Changing a minibinder against a PilZ protein

The surface our binder covers is a stretch of helices, rich in leucine and other nonpolar side chains, with polar and charged residues scattered among them. It belongs to the type IV pilus assembly protein PilZ from Ferrimonas, and our sequence may be just one domain of that protein.

Here is the target: MSETDPGLFSVESDFEALLDPIDEAQLWLSESALTDAMPKAFALMAQVTDLESHCLPLLKGLEKHAKALAEYLSLQSQKIDLVLQQQLAQDPNAHYRARGLRFGGSGVTLQVDRPLAVGQALALRLFLPHAQVAVFAHGEVSQVSANDQGQQIEVAFTAIRESDQDRLVRASLQIQQRLLRERAERRRAGEL

And here is the starting binder, with 63 residues and two helices: SRREREFEELLESLREIRRELIEEERRVSPDDEDIKEAIRAFIELVEKTIELIEFLLEEAERS

Every structure and binding effect we discuss is computed, and nothing has been measured. Each mutant is made from the running best and compared with it, beginning with the starting design. The changes are always in the binder.

We begin with Leu10Glu + Phe42Val + Leu45Met. Leu10, on the first helix, grazes target Val83. On the second helix, Phe42 lies against target Cys55 and Leu73, and Leu45 against target Val48, Leu51, Glu52 and Cys55. Predicted affinity is far lower. On the target, the glutamate now meets Lys79, the valine only Leu59, and the methionine only Leu51 and Glu52. Thinner nonpolar packing is a plausible cause, though we cannot single out one change.

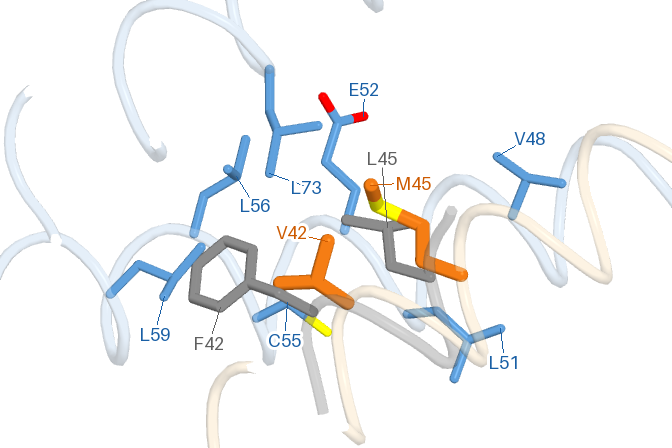
Leu45Met and Phe42Val near target Leu51, Cys55 and Leu73, with old side chains gray, new ones orange and target residues blue. Only one of the repeated predictions is pictured each time, with dashes for its possible hydrogen bonds; a bond that most other predictions lack is treated as absent in the text.

Next is Glu24Gly, on the first helix, where the glutamate rests against target His65 and hydrogen-bonds to it. The result is a large predicted loss. Glycine makes no lasting contact, and binder Val28 and Ile35 lose His65 too. The missing hydrogen bond may be responsible, as may glycine's tendency to loosen a helix.

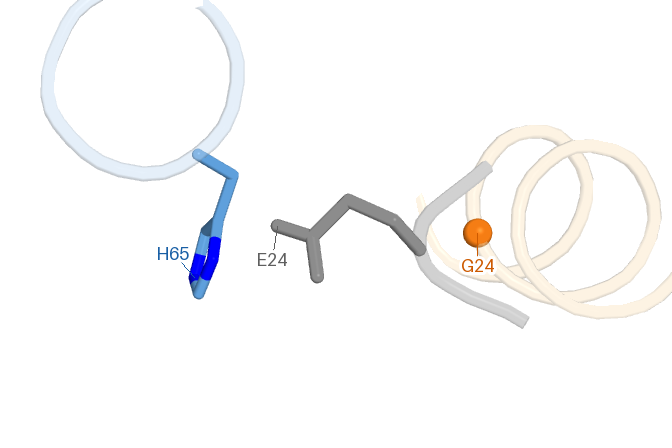
Glu24Gly beside target His65.

Phe55Tyr alters a ring late in the second helix that lies on target Lys40, Ala41 and Leu44. Predicted affinity is about the same. Tyrosine keeps those neighbors, which suggests that this patch accepts either ring and has little use for the hydroxyl.

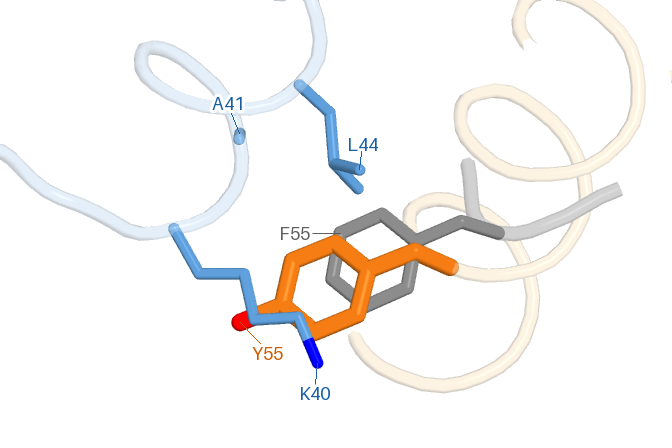
Phe55Tyr with target Lys40, Ala41 and Leu44.

Leu45His returns us to the leucine among target Val48, Leu51, Glu52 and Cys55. By the model, this mutant is less likely to bind. Histidine touches the very same residues, so the likely trouble is chemistry: a polar ring is a poor substitute for leucine in largely nonpolar surroundings.

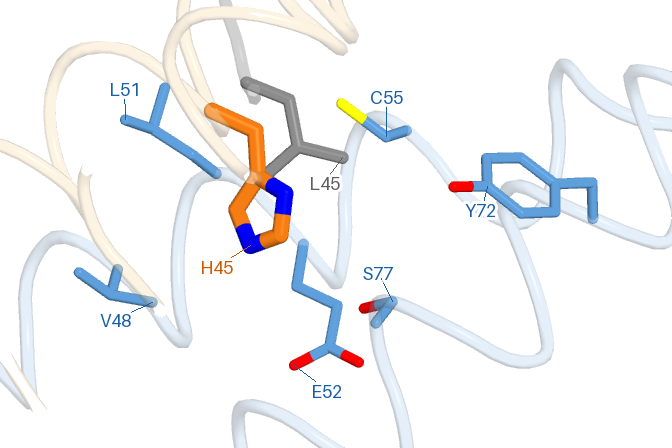
Leu45His among target Val48, Leu51, Glu52 and Cys55.

Glu6Arg reverses a charge early in the first helix, where the glutamate has no stable partner on the target. The prediction hardly moves. Arginine reaches target Val83, while binder Leu21 and Glu24 lose some packing, perhaps cancelling any benefit.

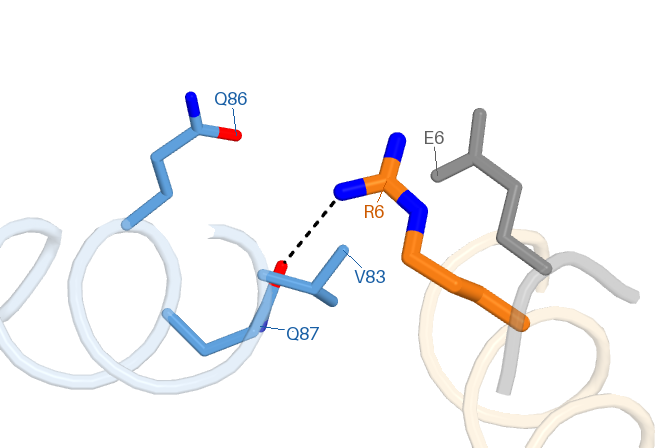
Glu6Arg near target Val83, Gln86 and Gln87.

Ser13Arg replaces another first-helix residue that makes no lasting contact. Predicted affinity is higher, and this mutant becomes the running best. Arginine lies against target Leu75, and the binder shifts, bringing its Leu10 and Leu14 onto Leu75 and its Phe7 onto target Leu82. Some contacts with target His65 and Leu69 go. The longer side chain probably helps by reaching surface that serine cannot.

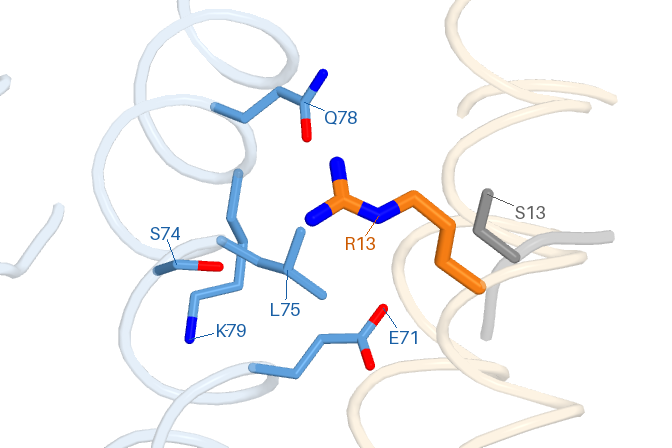
Ser13Arg with target Glu71, Leu75 and Gln78.

Now take Leu10Tyr, at a leucine that in this pose touches target Leu75 and Gln78. We get a predicted gain, and carry the tyrosine forward. It keeps both neighbors, adds target Lys79 and Leu82, and hydrogen-bonds to the backbone of Leu75. A broad ring with a polar tip seems well matched to this mixed surface.

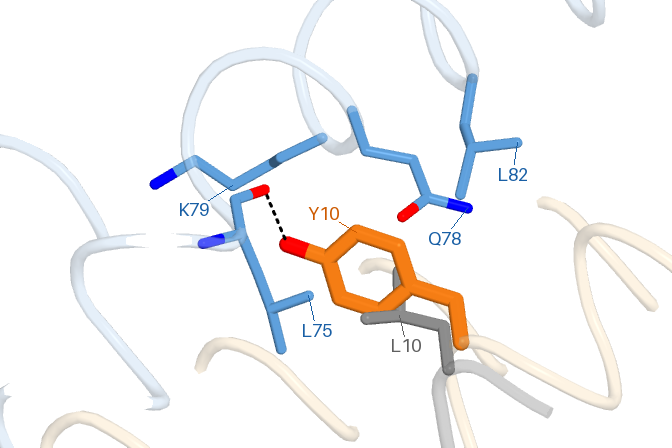
Leu10Tyr among target Leu75, Gln78, Lys79 and Leu82.

Then comes Glu16Arg + Phe42Trp + Phe55Tyr. Glu16, on the first helix, has no regular partner. Phe42 now touches target Cys55, Leu59, Leu62 and Leu69, and Phe55 still covers target Lys40, Ala41 and Leu44. The model finds this mutant more likely to bind, so all three changes enter the running best. Arg16 forms a salt bridge with target Glu71, and Tyr55 keeps the old contacts. Trp42 sits among target Cys55, Leu56, Leu59, Leu69, Tyr72 and Leu73, and hydrogen-bonds to the Cys55 backbone. Tryptophan's larger ring and its NH donor make a tempting explanation, but that change is never tested alone.

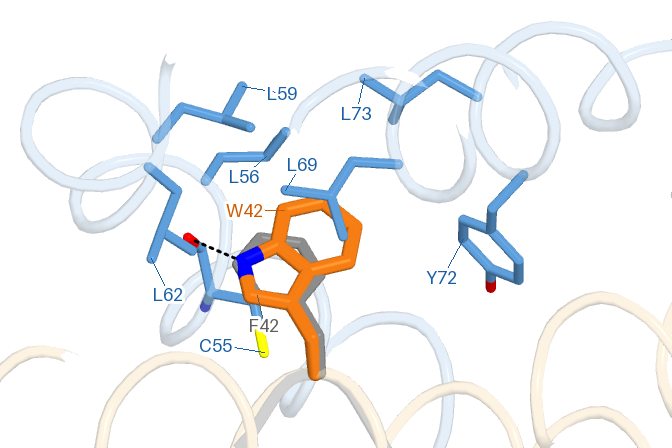
Phe42Trp among target Cys55, Leu59, Leu69, Tyr72 and Leu73.

Ile17Tyr changes a first-helix residue seated against target Ala68, Glu71 and Tyr72. Predicted affinity drops sharply. Yet tyrosine keeps those contacts, adds target Leu75 and hydrogen-bonds to the Ala68 backbone. Elsewhere, binder Leu21 loses target Leu69 and binder Ile39 loses target His65. The bulky ring may disturb the surrounding fit, though the contacts do not clearly explain so large a loss.

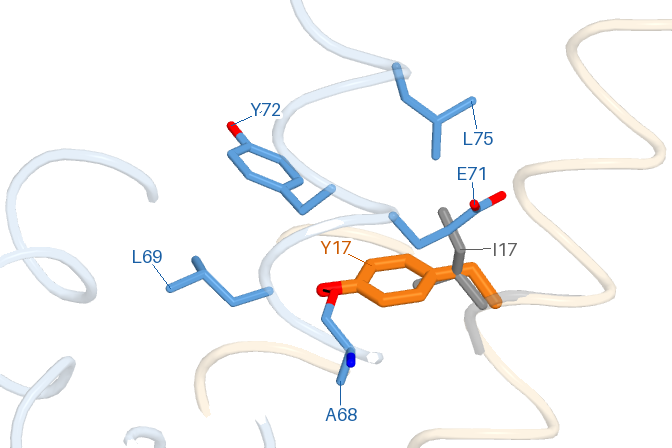
Ile17Tyr with target Ala68, Glu71, Tyr72 and Leu75.

What about Arg13Lys? In the running best, this arginine leans on target Leu75 and also forms a salt bridge with target Glu71. Predicted affinity is essentially unchanged, and arginine stays. Lysine keeps Leu75 without the bridge, suggesting that a long side chain matters more here than that particular ion pair.

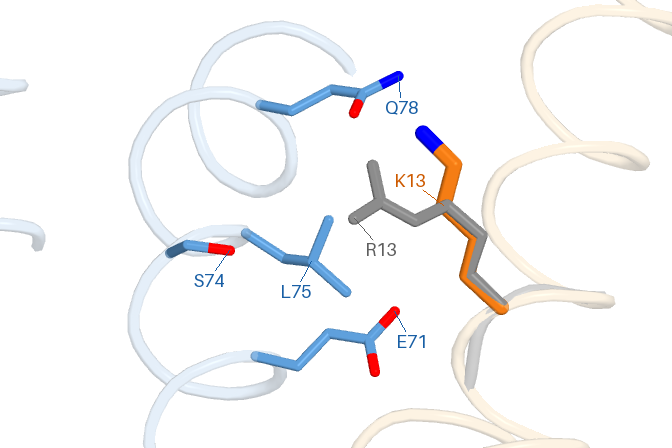
Arg13Lys near target Glu71 and Leu75.

Glu20Asp shortens a first-helix acid lying close to another negative charge, target Glu71. There is no clear predicted gain or loss. Aspartate is still near Glu71, so any repulsion presumably remains.

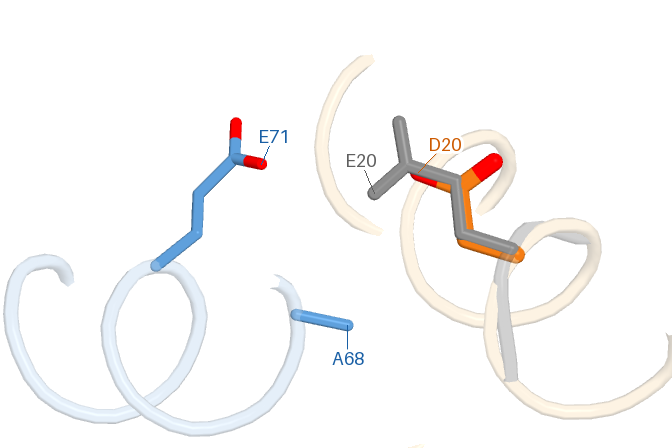
Glu20Asp beside target Ala68 and Glu71.

Consider Arg16Phe + Leu45Val + Lys48Thr. Arg16 pairs with target Glu71, and Leu45 touches target Val48, Leu51, Glu52, Cys55 and Tyr72. Binder Lys48, a turn further along, hydrogen-bonds to target Gln47 and lies along target Val48 and Leu51. This mutant is far less likely to bind, by the model. Phenylalanine finds no steady partner, valine keeps only Leu51 and Glu52, and threonine retains the packing without the hydrogen bond. The binder also shifts, and its Tyr10 loses the bond to the target backbone. The shorter side chains may fit poorly, but the causes are entangled.

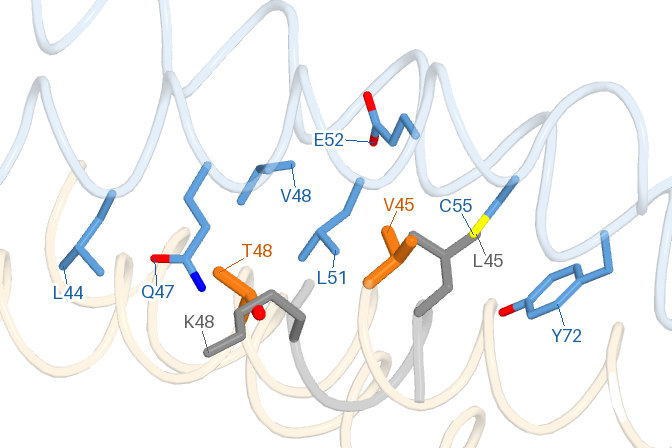
Leu45Val and Lys48Thr with target Gln47, Val48, Leu51 and Glu52.

With Glu6Met we replace a glutamate that now sits near the like charge of target Asp81. The predicted loss is large. Methionine makes no stable contact, binder Leu52 loses target Lys79, and binder Ile39 trades target His65 for Leu62. These contacts leave the result unexplained, especially as arginine is tolerated here in the starting design.

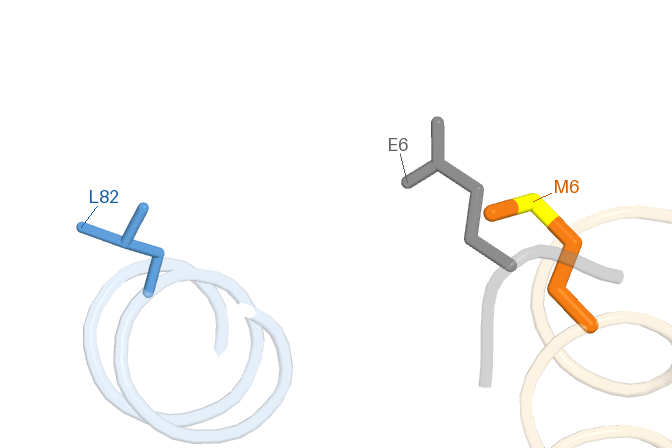
Glu6Met near target Leu82.

Ile39Leu reshapes a second-helix side chain that touches target His65. Predicted affinity stays about level, so we keep isoleucine. Leucine holds on to His65 and adds target Leu62, and the site apparently accommodates either shape.

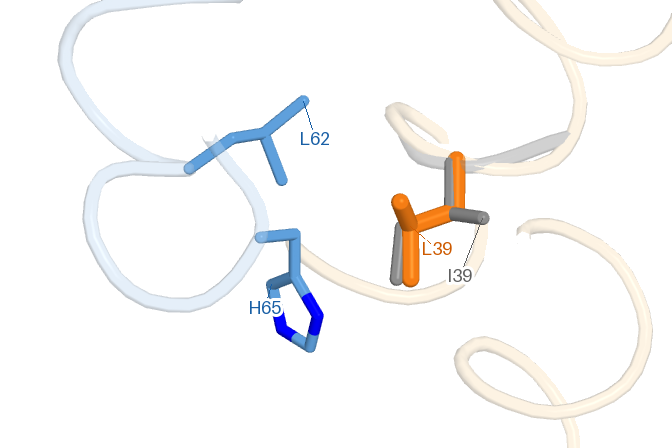
Ile39Leu with target Leu62 and His65.

Tyr10Thr exchanges the ring that spans target Leu75, Gln78, Lys79 and Leu82 and hydrogen-bonds to the Leu75 backbone. Predicted affinity is lower. Threonine merely brushes target Ile80 and Val83, the pose shifts, and binder Arg13 loses its salt bridge. Threonine also has a hydroxyl, but probably lacks the reach and breadth to do tyrosine's job.

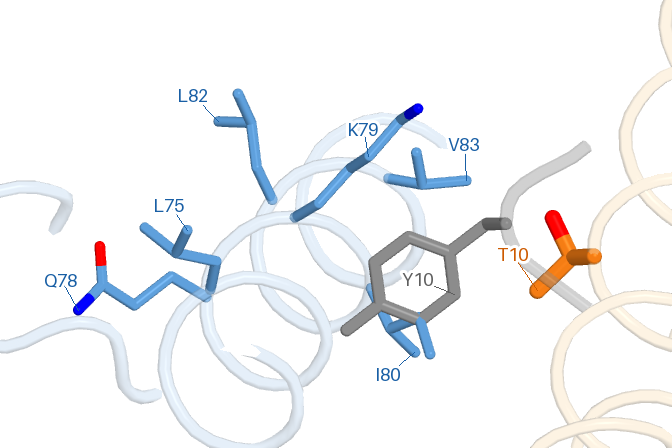
Tyr10Thr near target Leu75, Gln78, Lys79 and Leu82.

In Arg13Lys + Glu44Lys + Glu59Gln, the old arginine contacts target Glu71 and Leu75, while on the second helix Glu44 touches target Leu51 and Glu59 touches target Gln86. The model finds binding about as likely as before. Lys13 again keeps Leu75 without the bridge, Lys44 only grazes Leu51, and Gln59 stays on Gln86. The two acids appear dispensable, at least in this combination.

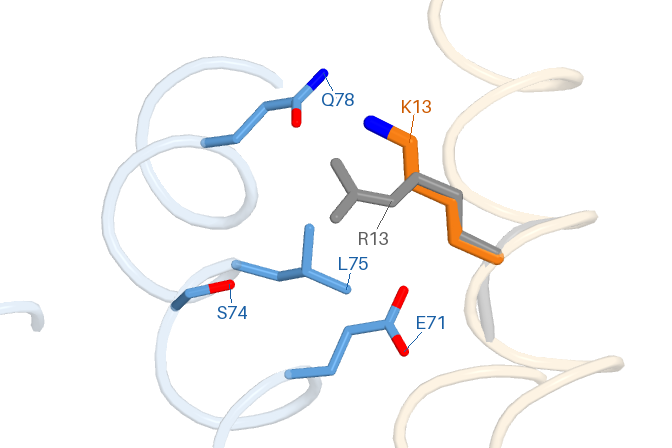
Arg13Lys with target Glu71, Ser74, Leu75 and Gln78.

Arg16Gln puts a neutral side chain in place of an arginine paired with target Glu71. Predicted affinity barely changes. Glutamine has no lasting contact, so this bridge seems to contribute little, perhaps because binder Arg13 also pairs with Glu71. That indirectly supports Trp42 as the source of the earlier three-change gain.

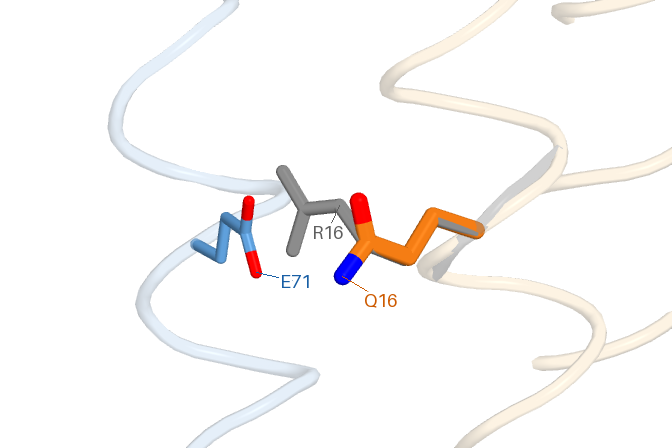
Arg16Gln beside target Glu71.

Ile53Val trims a second-helix residue that only just reaches target Leu82. The predicted effect is negligible, and the running best stands. Valine no longer makes steady contact, but so light a touch probably offers little to lose.

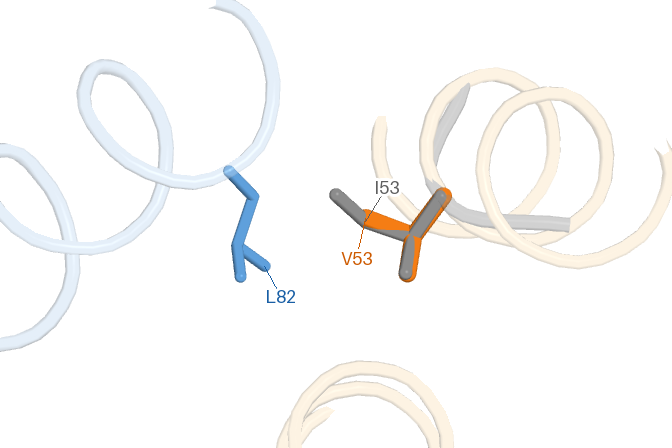
Ile53Val near target Leu82.

Our best design overall therefore carries Leu10Tyr + Ser13Arg + Glu16Arg + Phe42Trp + Phe55Tyr. Its predicted affinity is far higher than that of the start, and its interface is modelled with confidence.

Here is its sequence: SRREREFEEYLERLRRIRRELIEEERRVSPDDEDIKEAIRAWIELVEKTIELIEYLLEEAERS

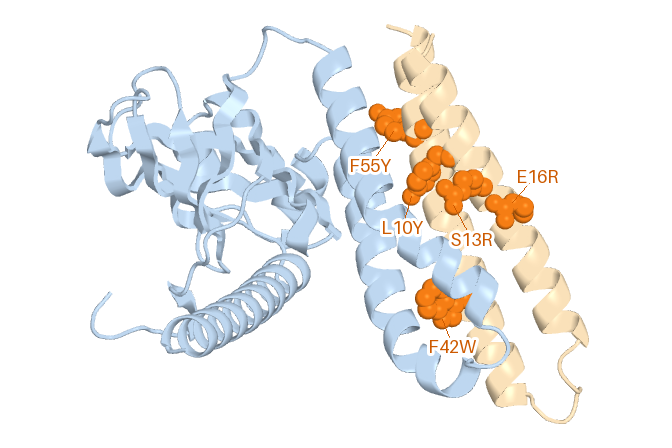
The whole final complex, with the target pale blue, the binder pale orange and side chains that differ from the start as orange spheres.

So what does this target want? On the binder's first helix, the predictions favor tyrosine at position 10, covering the target from Leu75 to Leu82 and bonding to its backbone, and a long side chain, arginine or lysine, at 13 against Leu75. They also favor keeping isoleucine at 17, against target Ala68 and Tyr72, and glutamate at 24, bonded to target His65.

On the second helix, they favor a large aromatic at 42, probably tryptophan, among the target leucines around Cys55, with leucine beside it at 45. Either phenylalanine or tyrosine serves at 55. Binder Leu52 and Leu56 extend the nonpolar face, though neither is varied here. Taken singly, the salt bridges to target Glu71 look optional.

The predictions argue against threonine at 10, tyrosine at 17, glycine at 24, histidine at 45 and, for unclear reasons, methionine at 6. Combinations that shrink 42 or 45 to valine also fare badly. Overall they favor well-fitted nonpolar packing supported by hydrogen bonds, and extra contacts alone are no guarantee of a predicted gain.